Scientist: The target is the ribosomal silencing factor RsfS: MDARERAYALARAAIKRRATNVVILDVRKLTPICDYFVLCTGRSAVHVGAVADEMVEELLEQGVRPGHVEGRREGRWVLLDYLSVVAHVFTQEAREYYALERLWADAPREEVTDGGPQQLGE

The starting nanobody, numbered sequentially along its chain, is: EVQLVESGGGLVQAGDSLRLSCTASGRTLLVYDIAWFRQAPGKEREFVSVILWNGRNPDYADSVRGRFSISADSAKNTVYLQMNSLKPEDTAVYYCAVFNPFESSNRYNPRFYDHWGQGTQVTVSS

Computed backbone of the complex, before any changes:
Amino acid sequence: MDARERAYALARAAIKRRATNVVILDVRKLTPICDYFVLCTGRSAVHVGAVADEMVEELLEQGVRPGHVEGRREGRWVLLDYLSVVAHVFTQEAREYYALERLWADAPREEVTDGGPQQLGE
Amino acid sequence: EVQLVESGGGLVQAGDSLRLSCTASGRTLLVYDIAWFRQAPGKEREFVSVILWNGRNPDYADSVRGRFSISADSAKNTVYLQMNSLKPEDTAVYYCAVFNPFESSNRYNPRFYDHWGQGTQVTVSS
Repeated sequence: MDARERAYALARAAIKRRATNVVILDVRKLTPICDYFVLCTGRSAVHVGAVADEMVEELLEQGVRPGHVEGRREGRWVLLDYLSVVAHVFTQEAREYYALERLWADAPREEVTDGGPQQLGE
Repeated sequence: EVQLVESGGGLVQAGDSLRLSCTASGRTLLVYDIAWFRQAPGKEREFVSVILWNGRNPDYADSVRGRFSISADSAKNTVYLQMNSLKPEDTAVYYCAVFNPFESSNRYNPRFYDHWGQGTQVTVSS
């Protein structure tokens, strides 16, 4: 499963679990750390945890495990490190505080919706 | 695993400037903040300055406010501490350290920092 496939699988799992503002950032030209970031928002700490769990389960069905997980217990912000892809599941408050999209504003951005990833940021 | 390398320390005269650098390797700048602490002989490690990994919200100990300036270059995984108007009381080993926001909100207390560099000596003679 390549990096792009991982990013879309994570994004679709987030949508399946009803996360909002699901976004893929293409950072391949901006940092050597990874190829893509996947960002999404949960309504509460419990919902953030559920979204993160769905993302982990989806990739596990494909035989892919995260290398590192942070924040799952608290649920304010969960980081899933899949090496080539890093997923961030935030509460709205945490997403605004860390402003990840502002830091990476130069990255090509794709908003993922129920209609699929072709519906970029209209 | 995070590895931190400080550089830029040295021996200078009172009133001089120095610029310290802290370069991180590995996956440090995903979401972790970087701070500077210092330790003079016989004293506890004290907070100097901190900045969010995204280059925002710098803060300073009162003893250095107005003289020191912290900045981040996220693309280079590097944080800088510009130290101006140095005084003999600034003499210490300066450490950079990584703060894990998933474990604490207190970024001023060294006990909540997970990873430390080896330190760089700054000596200010009068």

Colleague: Every statement about binding here comes from a prediction, with structures and outcomes alike computed rather than measured.

Scientist: The first trial makes Leu30→Arg and Tyr32→Phe in the binder's CDR1 loop, and Asn57→Gln in CDR2. What happens?

Colleague: It comes out about level in the prediction, so the starting design remains our reference, the best so far. The pose shifts, and Arg30 gives up leucine's contact with target Ile33. Meanwhile Phe32 settles against target Trp77, and Gln57 against target Tyr97, which asparagine only grazed. The gains and losses may cancel.

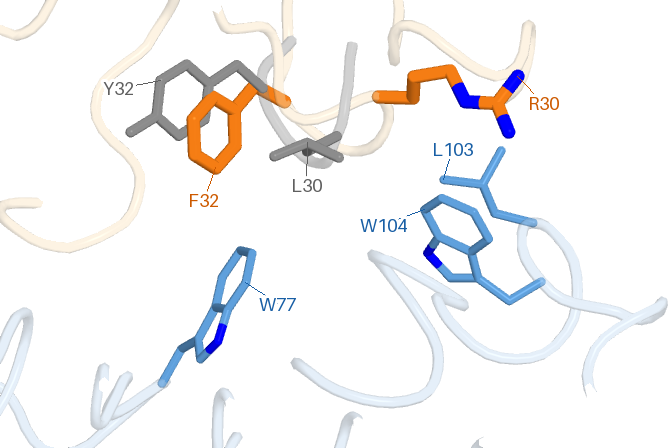
Leu30→Arg and Tyr32→Phe with target Trp77, Leu103 and Trp104, the old binder overlaid on the new pose (old side chains gray, new orange, target blue). Here and below, any dashes link polar atoms that lie close in one sampled model; some don't hold up in repeat predictions, and the text doesn't count them.

Scientist: What about Arg27→Lys in CDR1, with Pro101→Ala and Phe102→Gly in CDR3?

Colleague: That is a poorer predicted binder, with no reliable pose. In the reference, Arg27 forms a salt bridge with target Asp81 and hydrogen-bonds to the backbone of target Ile33 and Leu83. Pro101 and Phe102 both lie against target Trp77. Lysine keeps the charge but offers fewer hydrogen-bond donors, and the other swaps remove packing surface, so any of them could matter.

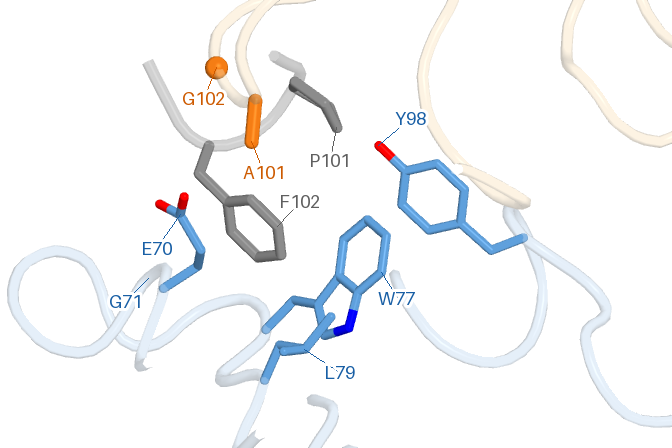
Phe102→Gly and Pro101→Ala, overlaid on the earlier pose, with target Trp77, Leu79 and Tyr98.

Scientist: And Trp53→Asp in CDR2, plus Asn100→Lys and Phe102→His in CDR3?

Colleague: By the model, it is less likely to bind, and its placement is again uncertain. Beforehand, Trp53 has no consistent contact and Asn100 only brushes target Glu70, whereas Phe102 covers target Glu70, Gly71, Trp77 and Leu79. A smaller, more polar histidine may suit that patch less well, though the swap isn't isolated.

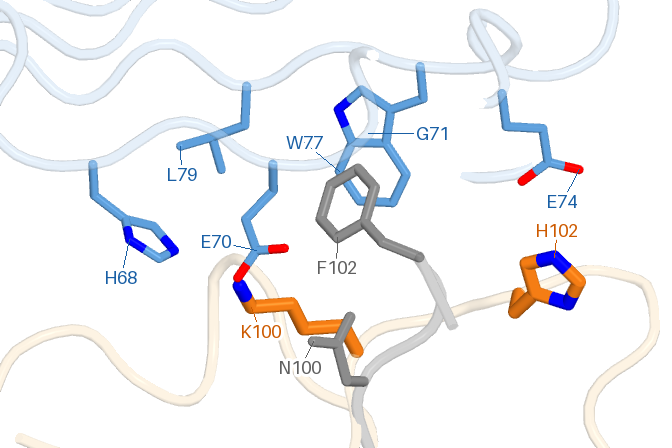
Phe102→His and Asn100→Lys, overlaid on the earlier pose, with target Glu70, Gly71, Trp77 and Leu79.

Scientist: How does one swap in each loop fare: Arg27→Ser, Arg56→Ile and Phe102→Tyr?

Colleague: It comes out behind in the prediction. Without a trustworthy pose, I can reason only from the old contacts. Serine cannot replace Arg27's salt bridge to target Asp81, tyrosine brings a hydroxyl to the largely nonpolar patch around target Trp77, and isoleucine changes the side chain resting on target Ala99. Their effects can't be separated.

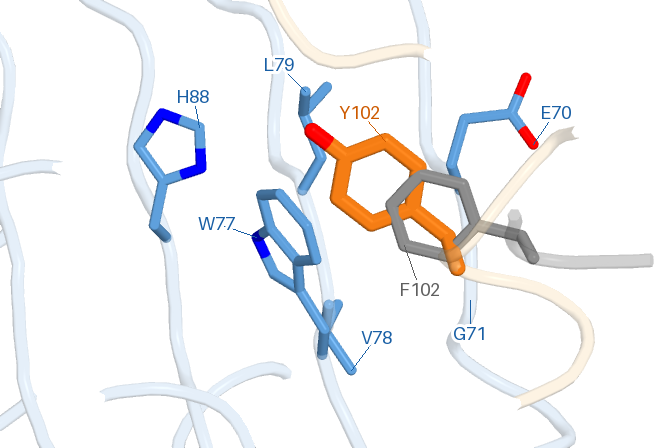
Phe102→Tyr with target Glu70, Trp77, Leu79 and His88.

Scientist: What does Arg56→Gly do alone, in CDR2?

Colleague: It gives a better predicted binder, which becomes the reference. Arg56 rested on target Ala99, but also held its positive charge near target Arg102. Glycine has no lasting target contact, and elsewhere binder Arg107 gains a hydrogen bond to target Tyr97. Relief of charge repulsion plausibly outweighs the lost packing. Isoleucine removed that charge too, but its companion swaps may have hidden any benefit.

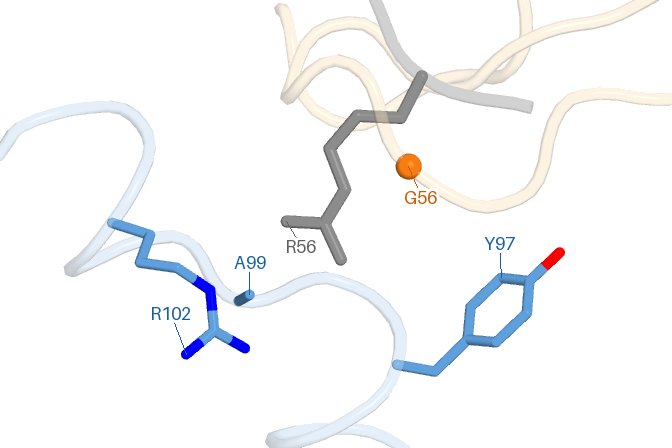
Arg56→Gly with target Tyr97, Ala99 and Arg102.

Scientist: Keeping Gly56, what follows from Asp33→Glu in CDR1, with Asn106→Asp and Phe112→Tyr in CDR3?

Colleague: The design comes out far ahead in the prediction, and all three swaps enter the reference. Glu33 grazes target Tyr97 and Tyr98, where aspartate grazed only Tyr97. Binder positions 106 and 112 have no stable contact before or after. Elsewhere, binder Leu29 gains packing against target Ile33, Asp81 and Val86, while binder Leu30 and Val31 lose contacts. That reseating of CDR1 may explain the gain, but which swap causes it is unclear.

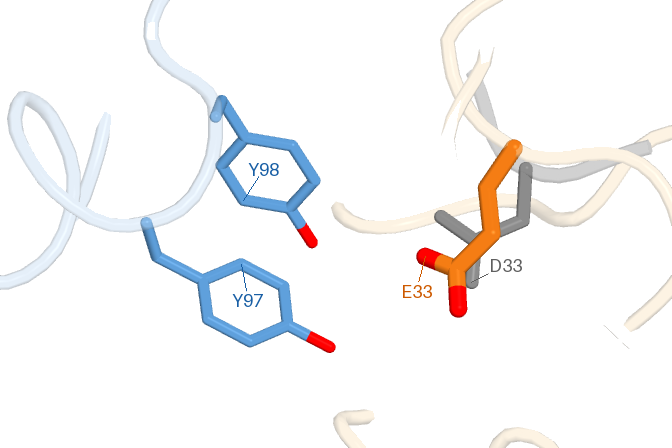
Asp33→Glu with target Tyr97 and Tyr98.

Scientist: How about Thr28→Leu and Leu29→Ala in CDR1, together with Phe102→Ser?

Colleague: That makes a far poorer predicted binder. Leu28 picks up target Leu79, but Ala29 merely skims target Ile33, where leucine packed against Ile33, Leu79, Asp81 and Val86. Of phenylalanine's target partners, Ser102 keeps only Trp77. Shrinking two hydrophobic anchors probably costs more than the new leucine returns.

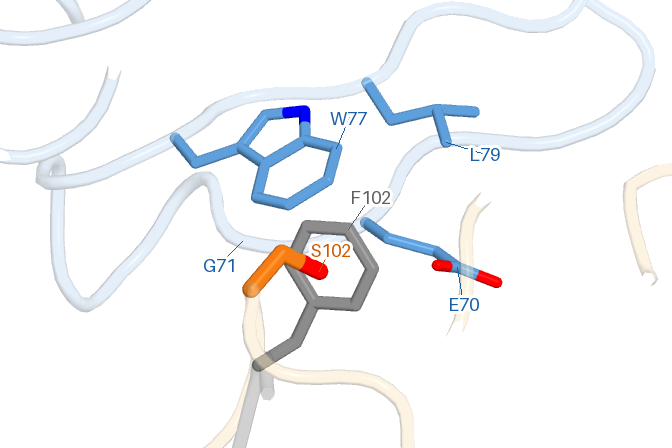
Phe102→Ser with target Glu70, Gly71, Trp77 and Leu79.

Scientist: Suppose CDR1 takes Leu29→Arg and Tyr32→Phe, and CDR2 takes Leu52→Phe?

Colleague: Binding is less likely, by the model, and the contacts don't readily explain it. Arg29 forms a salt bridge with target Asp81, Phe32 adds target Leu79 and His88, and Phe52 keeps target Tyr97 and Tyr98. However, position 29 lets go of target Leu79, binder Arg27 loses its hydrogen bond to target Ile33, and binder Trp53 leaves target Leu103. The new contacts may come at the expense of better ones.

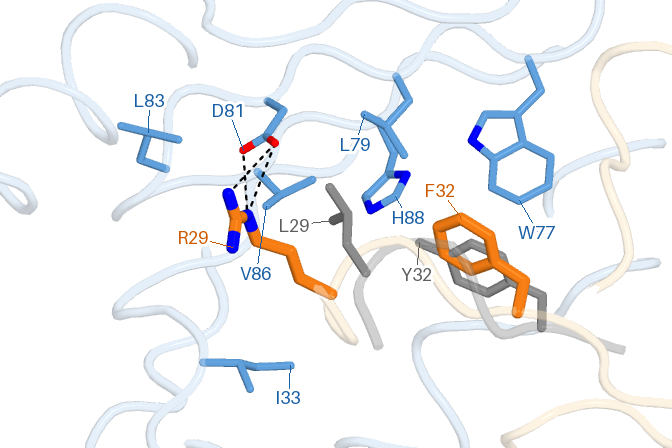
Leu29→Arg and Tyr32→Phe with target Ile33, Trp77, Leu79, Asp81 and His88.

Scientist: What comes of Thr28→Val, Leu52→Asp and, in CDR3, Phe99→Trp?

Colleague: This trial falls far behind in the prediction. Val28, like threonine, hardly reaches target Ile33, and Trp99 has no steady partner. Asp52 loses leucine's packing against target Tyr97 and Tyr98, rings that probably favor a nonpolar neighbor over a carboxylate. The pose also shifts, taking binder Leu29 off target Ile33, Asp81 and Val86, and bringing binder Glu103 near the like charge of target Glu70.

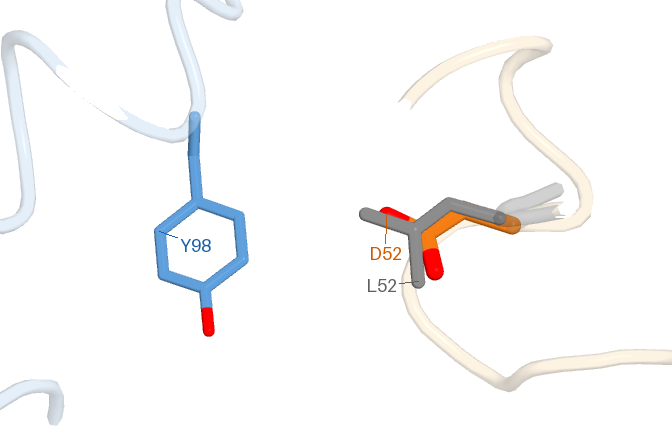
Leu52→Asp with target Tyr98, the old binder overlaid on the new pose.

Scientist: And Asn57→Gly in CDR2, with Pro101→Val and Asn109→Asp in CDR3?

Colleague: The model makes it far less likely to bind. Gly57 loses asparagine's contact with target Tyr97, and Val101 keeps target Trp77 but not Tyr98. Binder position 109 has no regular contact either way. The binder moves, and its Leu29 loses packing. Proline's ring may help hold CDR3 in shape, though this trial can't single it out.

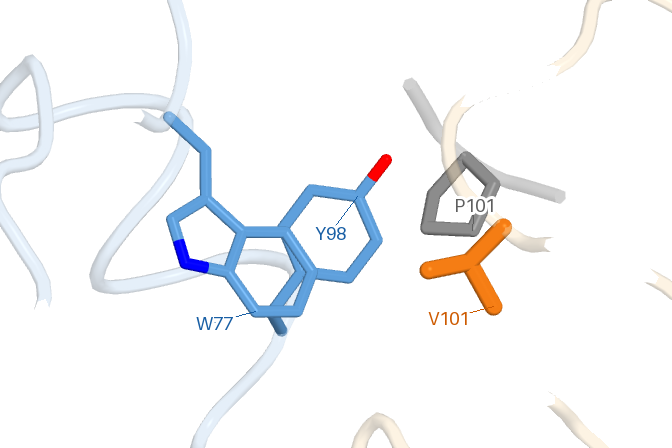
Pro101→Val with target Trp77 and Tyr98.

Scientist: What if Leu29→Met comes with Asn54→Trp and Asn57→Leu in CDR2?

Colleague: The result is a much poorer predicted binder. Trp54 spreads over target Phe37, His88, Leu100, Leu103 and Trp104, and Leu57 reaches target Tyr98 as well as Tyr97. But Asn54's hydrogen bond to the backbone of target Tyr98 is gone, Met29 only brushes target Ile33, and binder Tyr32 and Leu52 lose contacts as the pose shifts. Accommodating the bulky tryptophan may unseat the rest.

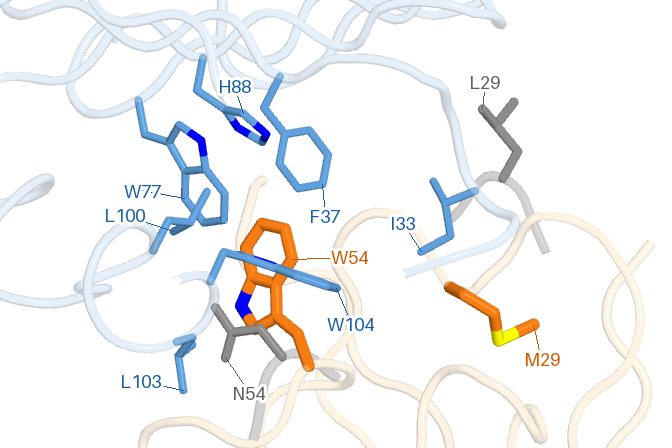
Asn54→Trp and Leu29→Met with target Ile33, Phe37, Leu103 and Trp104, the old binder overlaid on the new pose.

Scientist: How does Phe102→Asn do by itself?

Colleague: It lands far behind the reference in the prediction. Asn102 still meets target Glu70, Gly71 and Trp77, and even hydrogen-bonds to the Trp77 backbone, but it loses Leu79. CDR1 rearranges too, making other contacts as binder Leu29 leaves target Ile33, Asp81 and Val86. This isolated swap suggests that a hydrogen bond cannot replace the phenyl ring, which fits the earlier trials with glycine, histidine, tyrosine and serine here.

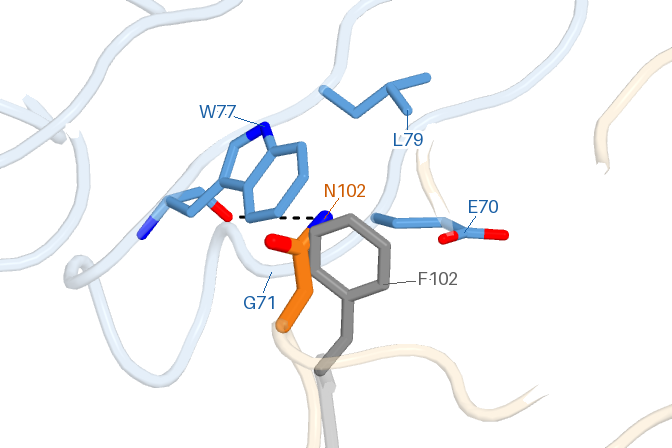
Phe102→Asn with target Glu70, Gly71, Trp77 and Leu79.

Scientist: What about Tyr32→Leu and Glu33→Tyr in CDR1, alongside Leu52→Val?

Colleague: By the model, that design is much less likely to bind. In a shifted pose, Leu32 trades target Trp77 and Leu100 for Tyr98, while Val52 trades target Tyr97 and Tyr98 for Leu103. Tyr33 scarcely meets target Tyr97, and binder Leu29 loses target Ile33 and Val86. The smaller side chains at 32 and 52 may no longer fill their old sites.

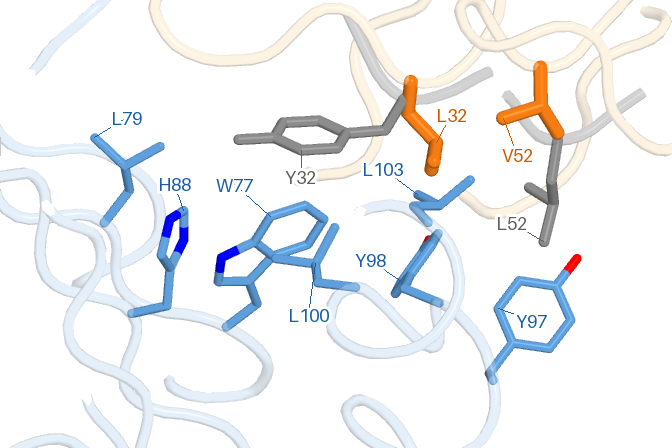
Tyr32→Leu and Leu52→Val with target Trp77, Tyr97, Tyr98, Leu100 and Leu103.

Scientist: And Phe99→Tyr alone, in CDR3?

Colleague: It is a poorer predicted binder. Either ring only grazes target Tyr98, and binder Tyr32 actually gains packing there, so the contacts leave the result unexplained. Perhaps the added hydroxyl sits awkwardly within the binder.

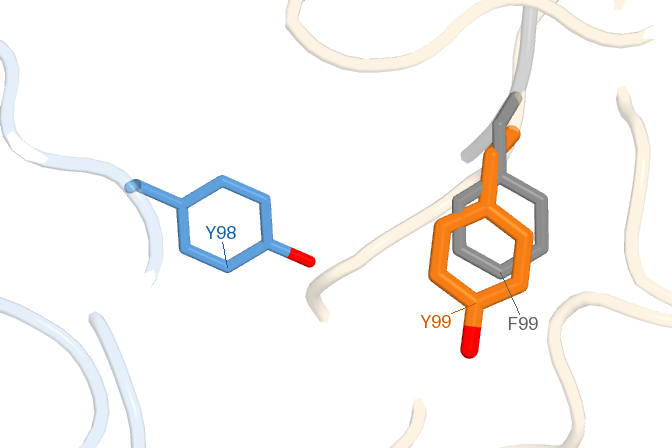
Phe99→Tyr with target Tyr98.

Scientist: What does Phe99→Trp do on its own?

Colleague: That comes out far behind in the prediction. Contact with target Tyr98 stays marginal, yet binder Leu29 loses target Leu79 and Asp81. Both replacements are larger than phenylalanine, so limited room at position 99 could explain both outcomes, with tryptophan disturbing CDR1 indirectly.

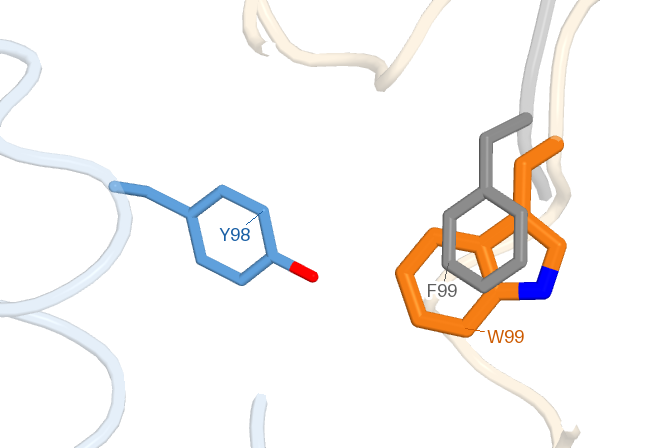
Phe99→Trp with target Tyr98.

Scientist: How does Ile34→Met in CDR1 fare with Tyr108→Phe and Asn109→Asp in CDR3?

Colleague: It is more likely to bind, by the model, and becomes the reference. None of these positions holds a target contact before or after, so the interface offers no explanation, though an effect on loop shape is possible. Asn109→Asp also appeared in a trial that fell far behind, so it can't be credited alone.

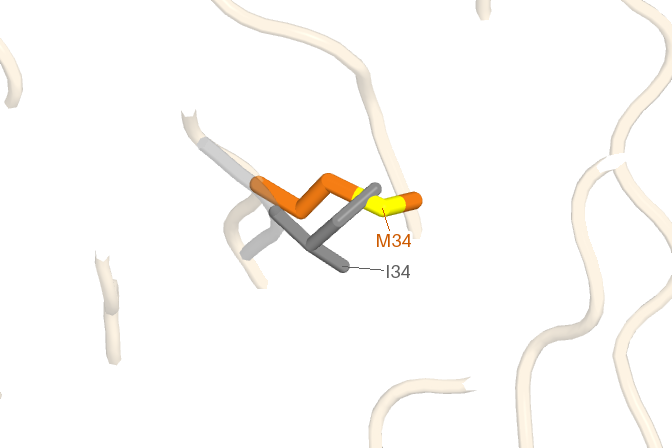
Ile34→Met, with no target residue near enough to be drawn.

Scientist: Which design is best overall?

Colleague: That last reference, a far better predicted binder than the start. It carries Asp33→Glu, Ile34→Met, Arg56→Gly, Asn106→Asp, Tyr108→Phe, Asn109→Asp and Phe112→Tyr, and its interface is confidently modelled. Its sequence is: EVQLVESGGGLVQAGDSLRLSCTASGRTLLVYEMAWFRQAPGKEREFVSVILWNGGNPDYADSVRGRFSISADSAKNTVYLQMNSLKPEDTAVYYCAVFNPFESSDRFDPRYYDHWGQGTQVTVSS

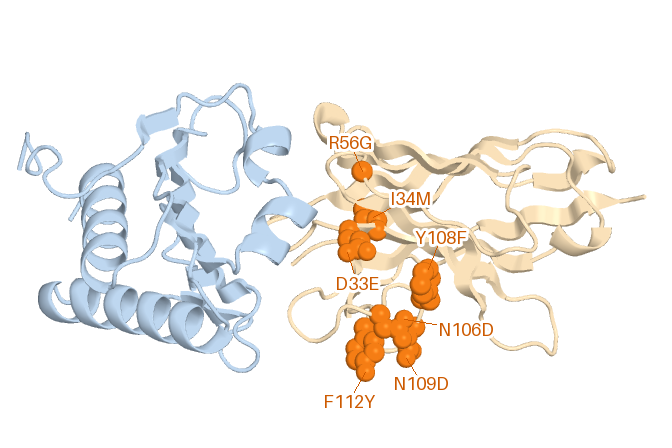
The whole final complex, with the target pale blue, the binder pale orange and side chains that differ from the start as orange spheres.

Scientist: So what does this target want from a binder?

Colleague: The predictions favor two hydrophobic anchors: Phe102 against target Glu70, Gly71, Trp77 and Leu79, and Leu29 against target Ile33, Leu79, Asp81 and Val86. Around them, they favor the rings of binder Tyr32 and Pro101 on target Trp77, a nonpolar Leu52 on target Tyr97 and Tyr98, and Trp53 on target Leu103.

The favored polar contacts come from binder Arg27, which pairs with target Asp81 and bonds to the target backbone, and from binder Glu33 and Asn54, which hydrogen-bond to target Tyr98. Among all these positions only 102 is swapped alone, so the others are less certain.

The predictions argue against positive charge beside target Arg102, smaller or more polar anchors, and extra bulk at binder position 99. The designs they favor keep the central side chains and change residues at or beyond the edge of the interface.